Designing a nanobody against a DUF4406 domain-containing protein

Target, a DUF4406 domain-containing protein: MSGRIYIAGPMTGLPDLNFPAFHAEAQRLRAAGWHVENPAEINPDPAAGWEACMRKDIARLVLCDAICLLPGWSRSRGASIEHFVAVHLGLAVIYHEPPTAQALQFSRSI

Starting nanobody, numbered sequentially along the chain: EVQLVESGGGLVQAGGSLRLSCVASGITVINANMAWYRQPPGNERDWVATIARRAIIYADSVKGRFTVSRDNAKNTLYLQMNSLEPEDTATYYCWDALHEIWGQGTLVTVSS

Predicted starting complex, target first:
């Protein structure tokens, strides 16, 4: 039985804020039976401020059973924060790309 | 010092079974956020399964064939692999999310 999963990944500076990648992953996870928390659906307005979006995102994340990390997450401040929270709250962690030690160290520095 | 040591790999015929072990030291496996990954020859490391306090999750390619479990007394994470296929040939790695550490890997070869 699948539970609730949060999608984390880079948005800022990418084409279309990387929304297509988030939506594709949400579709895949829903087809697998997950209840998906998708930041591109939580915060669809690109004009909303970063802090306001992060507040909504973290509120959803902390109720999840799992986090799914898209490629490039370690170079995103928002995704790095969410990853740190998820690990320390004991959420199951799924990486699309297993992190290198360098990527993990970089994610902690930003 | 946190250390993860995998074992139990080897050569097995298609349709066979193997159980991999990941012995942890410096941490306890109880409620730990841990995972199995695999790296097929010449390919990238792919996620296999994750076990955390409230969830056990499997990649679609292994659902129904692989099972993750813990033995708290032996401080060991297991991967029971059944109905093995040649495509399961890979080096299998244990991962601990909190300490961000990999084991050294154990090679599984599935012959046809």
């Amino acid at each position: 039985m699948s539970g609730r999963i949060y999608i984390a990944g880079p948005m800022t500076g990418l084409p279309d804020l990387n929304f297509p990648a988030f939506h594709a992953e949400a579709q895949r996870l829903r087809a697998a039976g997950w209840h998906v928390e998708n930041p591109a659906e939580i915060n669809p307005d690109p004009a909303a401020g970063w802090e306001a979006c992060m507040r909504k995102d973290i509120a959803r994340l902390v109720l999840c059973d799992a986090i799914c990390l898209l490629p490039g997450w370690s170079r995103s401040r928002g995704a790095s924060i969410e990853h740190f929270v998820a690990v320390h709250l004991g959420l199951a962690v799924i990486y699309h790309e297993p992190p290198t030690a360098q990527a993990l160290q970089f994610s902690r520095s930003i | 010092e946190v250390q993860l040591v995998e074992s139990g790999g080897g050569l097995v015929q298609a349709g066979g079974s193997l159980r991999l072990s990941c012995v942890a030291s410096g941490i306890t496996v109880i409620n730990a956020n841990m995972a199995w990954y695999r790296q097929p020859p010449g390919n990238e490391r792919d996620w296999v399964a994750t076990i955390a306090r409230r969830a056990i999750i499997y990649a679609d390619s292994v659902k129904g064939r692989f099972t993750v479990s813990r033995d708290n007394a032996k401080n060991t994470l297991y991967l029971q692999m059944n109905s093995l296929e040649p495509e399961d040939t890979a080096t299998y790695y244990c991962w601990d999310a909190l300490h961000e550490i990999w084991g050294q890997g154990t090679l599984v070869t599935v012959s046809s």

All structures and shifts in binding described here come from computer prediction, not from measurement.

Round 1 changes the binder by R54H, I57F and E100W, and it would seem that they leave predicted affinity far lower. In the parent sequence, binder E100 forms a salt bridge with target R108, binder I57 rests on target W34 and I94, and binder R54 grazes target D65. The variant cannot be placed reliably on the target. Losing the salt bridge and adding bulky rings are both plausible causes.

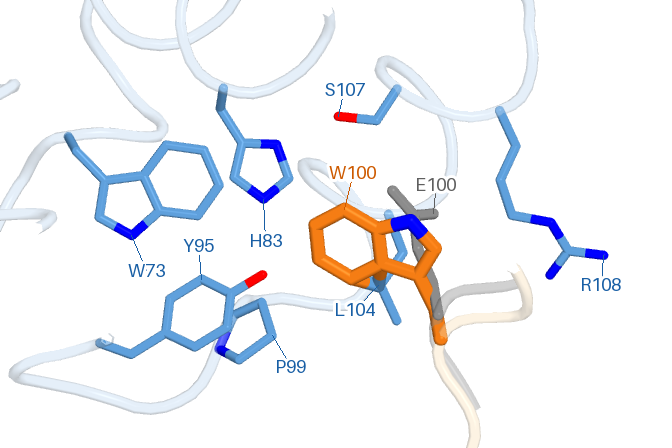
E100W near target L104 and R108, with the old side chain gray, the new one orange and target residues blue. Throughout, dashed lines are the polar contacts of just the one model drawn; the discussion ignores those that don't recur across predictions.

Round 2 enters R54E with E100D, and the predicted verdict is an impaired binder. No dependable bound structure emerges. The first change puts an acid near the acidic target D65, and the second shortens the side chain that reaches target R108, so either could be responsible.

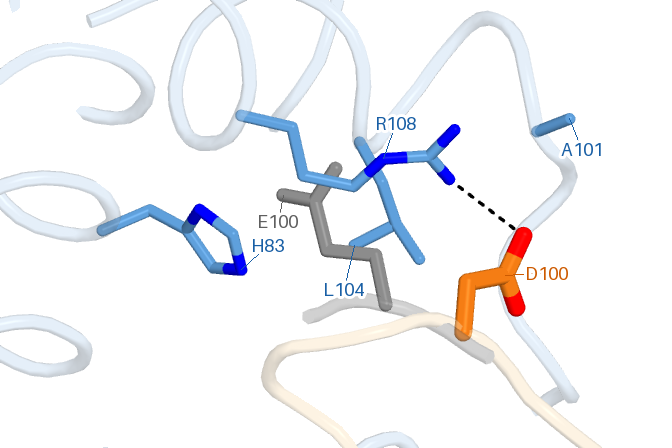
E100D with target H83, A101, L104 and R108.

For the round 3 variant, T50W with R54K, predicted affinity declines steeply. Binder T50 in CDR2 lies against target A92 and hydrogen bonds to the backbone of target V93. The variant has no settled position on the target. Lysine keeps the charge at 54, so the large tryptophan is the likelier culprit, though it is not tested alone.

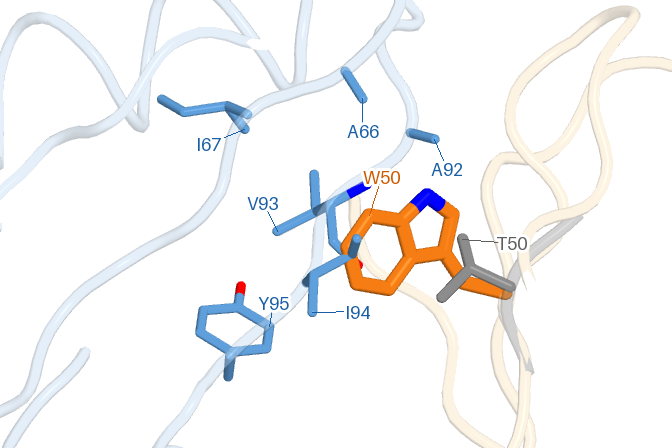
T50W laid onto the earlier design's pose, by target A92, V93 and I94.

In round 4, A55M and L98M appear to leave computed affinity higher. Binder A55 only brushes target A92, whereas M55 reaches target D65. In CDR3, M98 covers target V87 and H88 as leucine did, and binder W102 gains a hydrogen bond to the backbone of target P99. Long, flexible methionines may follow the surface more closely, but the credit cannot be divided. Both changes join the parent sequence.

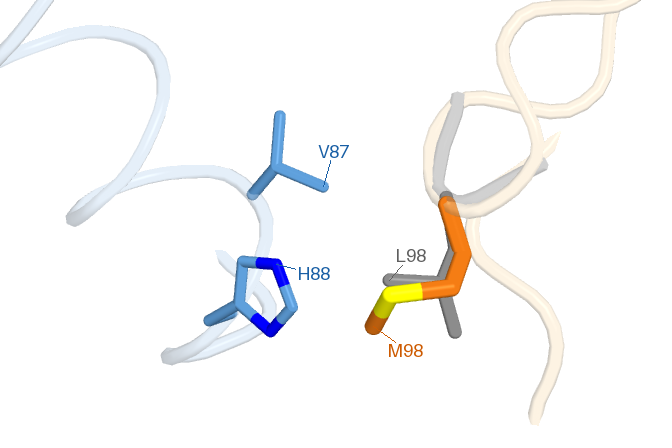
L98M beside target V87 and H88.

The entry for round 5 is E100D alone, with a predicted verdict of a badly impaired binder. D100 still touches target L104 and adds target A101, but the salt bridge to target R108 is gone. Binder T50 also loses its hydrogen bond, and binder Y37 and I57 lose some packing. Aspartate has the same charge as glutamate with one carbon fewer, which suggests that reach matters here.

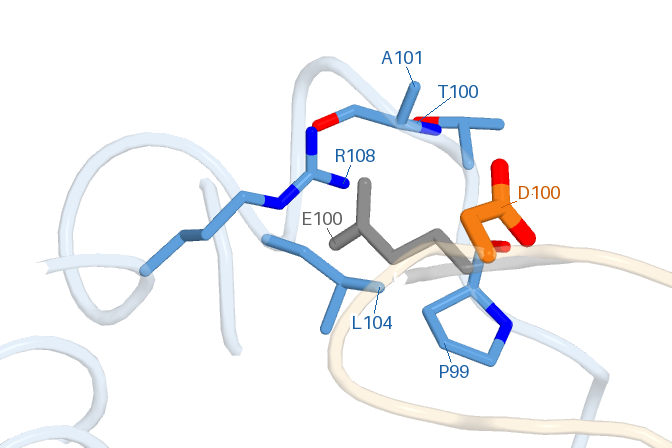
E100D, with the old binder laid onto the new pose, near target A101, L104 and R108.

With A52N, I57V and Y58E in round 6, modelled affinity improves. Binder N52 keeps alanine's contact with target A92 and adds a hydrogen bond to the backbone of target G90. V57 stays on target W34 but leaves target A92, and binder position 58 has no lasting contact before or after. An amide suits exposed loop backbone, so the new bond is a possible explanation. All three changes pass into the parent sequence.

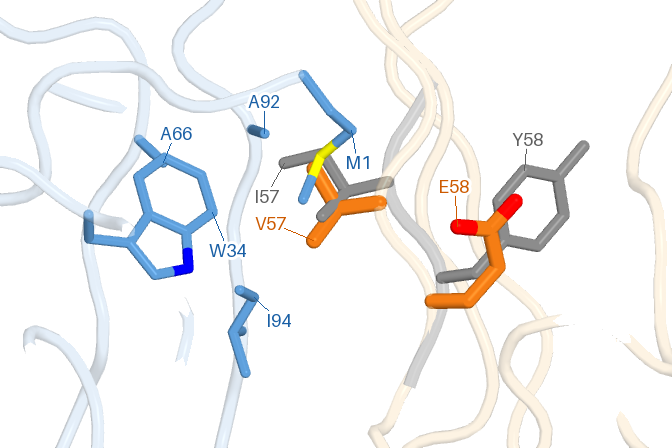
I57V and Y58E with target W34, A92 and I94.

Round 7 pairs N33S with M98Y, which would seem to lower predicted affinity. In CDR1, S33 bonds to the backbone of target L91 as asparagine does, and binder Y98 still lies on target V87 and H88. Binder M55, W95 and A97 even gain packing, so the contacts do not explain the decline.

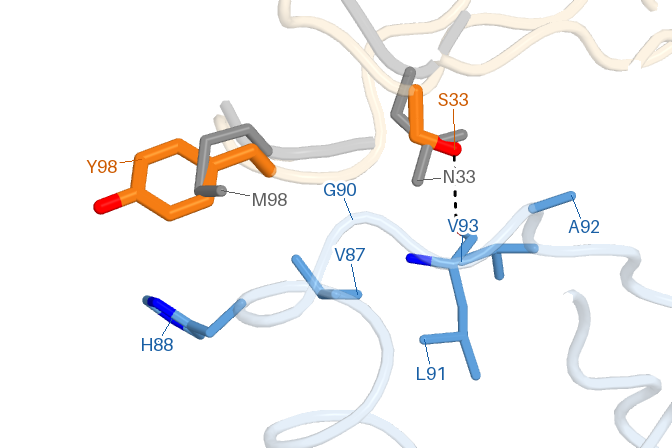
N33S and M98Y near target V87, H88 and L91.

Round 8 enters T50I, and the computed verdict is a weaker binder. Isoleucine keeps the contact with target A92 and adds target I94, but the hydrogen bond to target V93 disappears. Both side chains branch close to the backbone and only threonine has a hydroxyl, so extra nonpolar contact appears to be a poor trade for that bond.

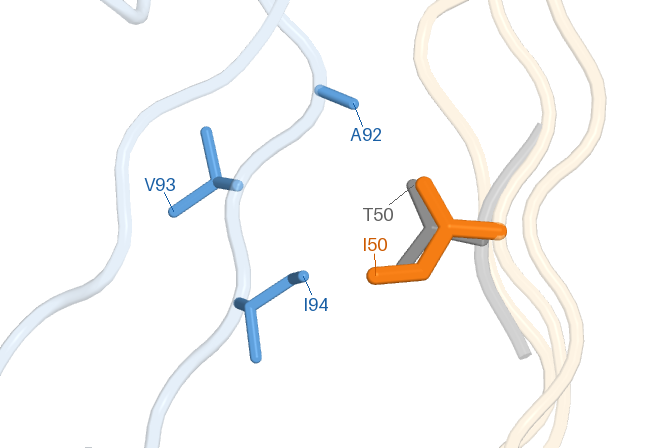
T50I against target A92, V93 and I94.

For N52Q with R54D in round 9, expected affinity falls sharply. In the current parent sequence, binder R54 forms a salt bridge with target D65, while binder N52 bonds to target G90. The variant yields no trustworthy complex. The reversed charge may repel target D65, and the longer amide may overshoot its backbone partner.

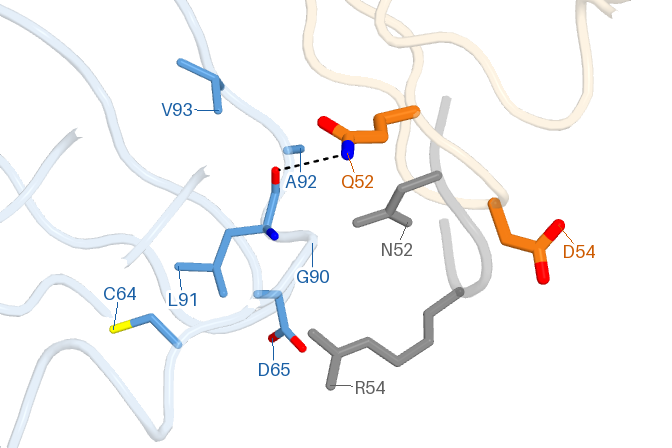
N52Q and R54D with target D65, G90 and A92.

It would seem that T50L and R54E, in round 10, leave modelled affinity much lower. The binding position becomes uncertain, so there are no new contacts to read. Leucine lacks the hydroxyl that probably holds target V93, and glutamate sets a like charge against target D65, so the pair may remove two polar anchors together.

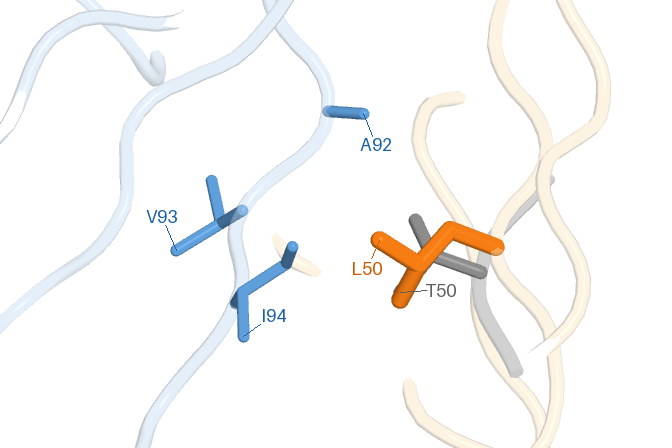
T50L beside target A92, V93 and I94.

The round 11 entry is N33S by itself, and the prediction is a severely impaired binder. Serine keeps the hydrogen bond to target L91 and adds one to the backbone of target V93, while binder M55 and V57 gain packing. These contacts do not account for the loss. The milder drop in round 7 hints that M98Y partly offsets the serine.

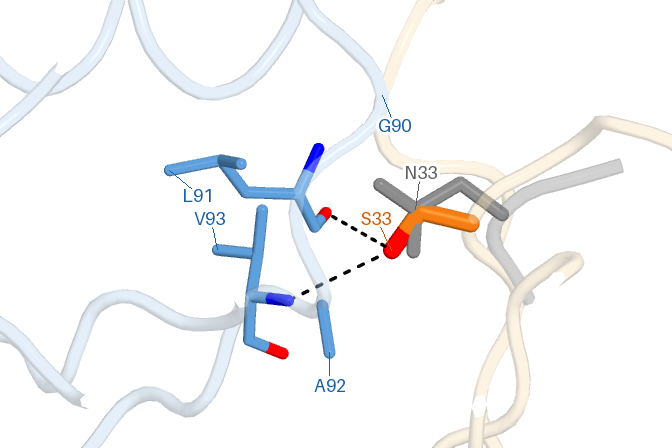
N33S with target G90, L91, A92 and V93.

For the round 12 combination of T50I, N52L and R54A, predicted affinity declines greatly. The three original residues make polar links to target V93, G90 and D65 respectively, and with their nonpolar replacements no convincing complex forms. T50I is already unfavorable alone, and stripping the other polar groups probably deepens the loss.

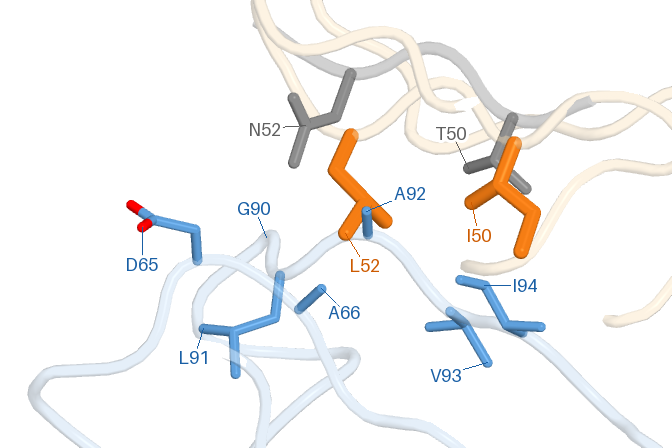
N52L and T50I laid onto the earlier design's pose, near target G90, A92 and V93.

In round 13, I56V seems to leave computed affinity about where it was. Binder I56 only skims target M1, and valine makes no persistent contact. A side chain so peripheral can apparently spare a carbon. The parent sequence keeps I56.

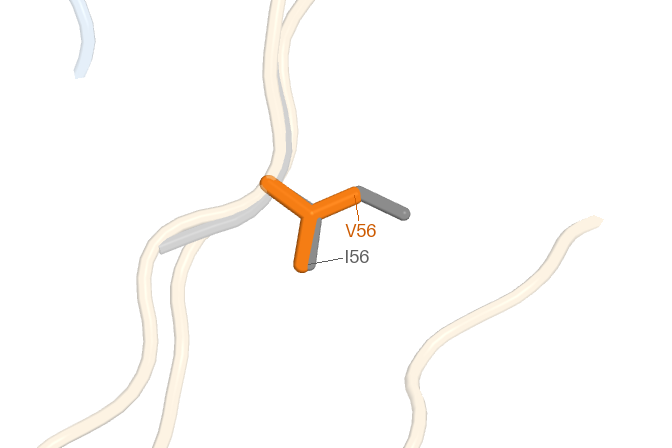
I56V, with no target residue close enough to be drawn.

Round 14 enters T50M, for a predicted verdict of a much weaker binder. Methionine spreads over target A92, V93 and I94 without making threonine's hydrogen bond. Binder Y37 also loses its bond to the backbone of target Y95, and binder W95 loses its packing on that same tyrosine. The longer side chain may wedge the binder away from this strand.

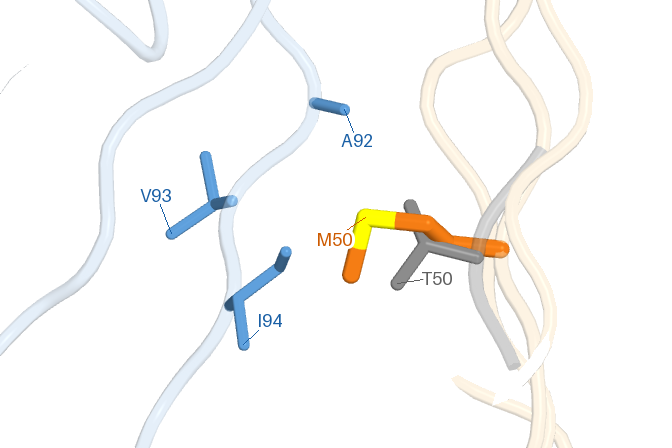
T50M along target A92, V93 and I94.

With R54F and I56L in round 15, modelled affinity drops heavily. Neither new side chain holds a contact with the target, so the salt bridge to target D65 is lost, and binder W102 shifts its packing from target P98 to P99. Since position 56 tolerates valine, the missing arginine is the more probable cause.

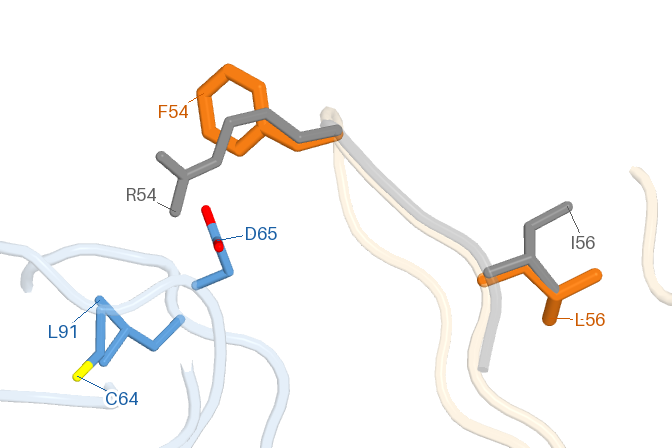
R54F and I56L near target C64, D65 and L91.

Round 16 brings N33D and R54G, which appear to leave expected affinity far lower. The variant finds no reliable fit. Unlike asparagine, an aspartate side chain cannot donate a hydrogen bond to the backbone of target L91, and glycine offers no charge to target D65. Either could explain the result.

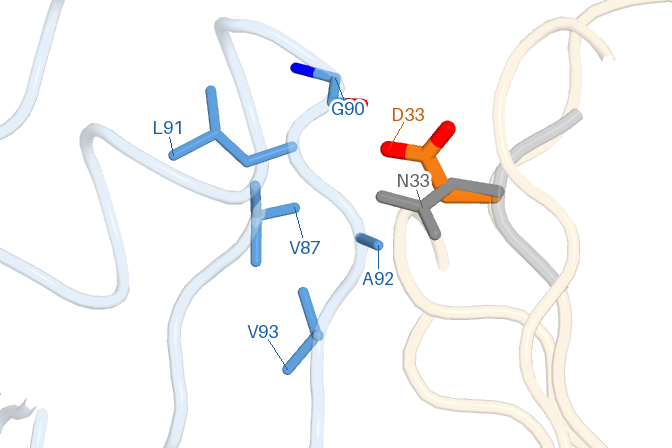
N33D laid onto the earlier design's pose, by target G90, L91 and A92.

The entry for round 17 is N33W with M55F, and the computed verdict is a greatly impaired binder. In the parent sequence, binder N33 bonds to target L91 and binder M55 lies against target W34 and D65. No clear binding position survives, perhaps because rigid rings cannot fit where a small amide and a flexible chain sit.

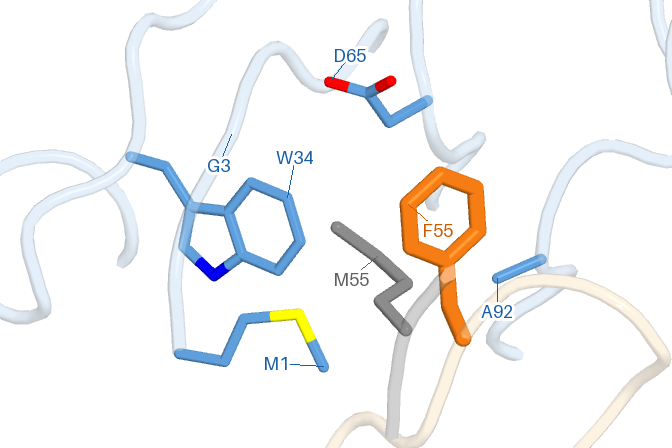
M55F with target W34, D65 and A92.

For N33F alone in round 18, predicted affinity declines steeply. Again the complex cannot be modelled with confidence. Phenylalanine is bulkier than asparagine and has no polar group for the backbone of target L91. As the smaller serine also fares poorly, this site seems to need both the size and the chemistry of asparagine.

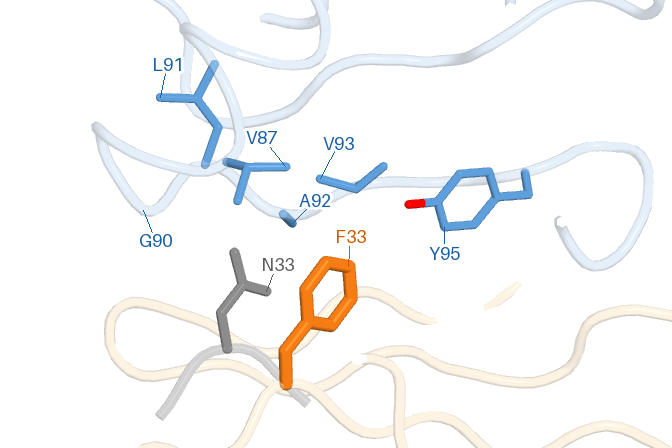
N33F near target V87, L91 and V93.

In round 19, it would seem that V57I leaves predicted affinity higher. Valine touches only target W34, while isoleucine, one carbon larger, spans target W34 and I94 and probably fills this nonpolar patch better. The change is kept. It restores the starting residue, which suggests that the gain in round 6 comes from A52N, Y58E or both.

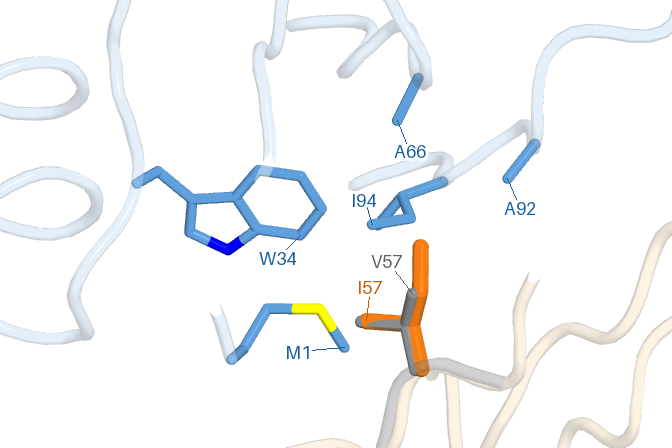
V57I with target W34, A92 and I94.

The best design carries A52N, A55M, Y58E and L98M. It is predicted to bind far better than the starting nanobody, and its interface is modelled with confidence.

Final sequence: EVQLVESGGGLVQAGGSLRLSCVASGITVINANMAWYRQPPGNERDWVATINRRMIIEADSVKGRFTVSRDNAKNTLYLQMNSLEPEDTATYYCWDAMHEIWGQGTLVTVSS

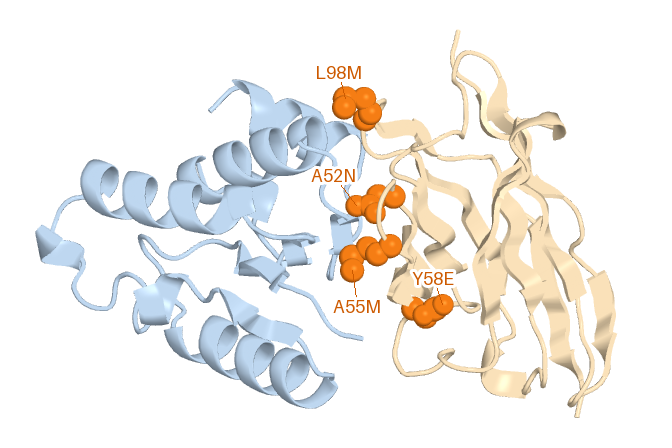
The whole final complex, with the target pale blue, the binder pale orange and side chains that differ from the start as orange spheres.

The predictions favor a binder that meets the target backbone from G90 to V93 with compact polar residues: asparagine at 33, threonine at 50 and, less certainly, asparagine at 52. Around them they favor nonpolar packing, with isoleucine at 57 on target W34 and I94, and methionines at 55 and 98, whose benefit is seen only as a pair. Binder Y37, R45, W47, W95 and W102 line the target from I94 to P99, although none is varied.

The preferred charges are a full-length glutamate at 100 facing target R108, and probably arginine at 54 near target D65. Every variant that replaces this arginine fares worse, but each has other changes too, and its salt bridge is not among the final design's main contacts. The predictions argue against larger or nonpolar side chains at 50, serine or aromatic rings at 33, shorter side chains at 57 or 100, and acids at 54. Added contacts alone are a poor guide, since several variants gain them and still lose predicted affinity.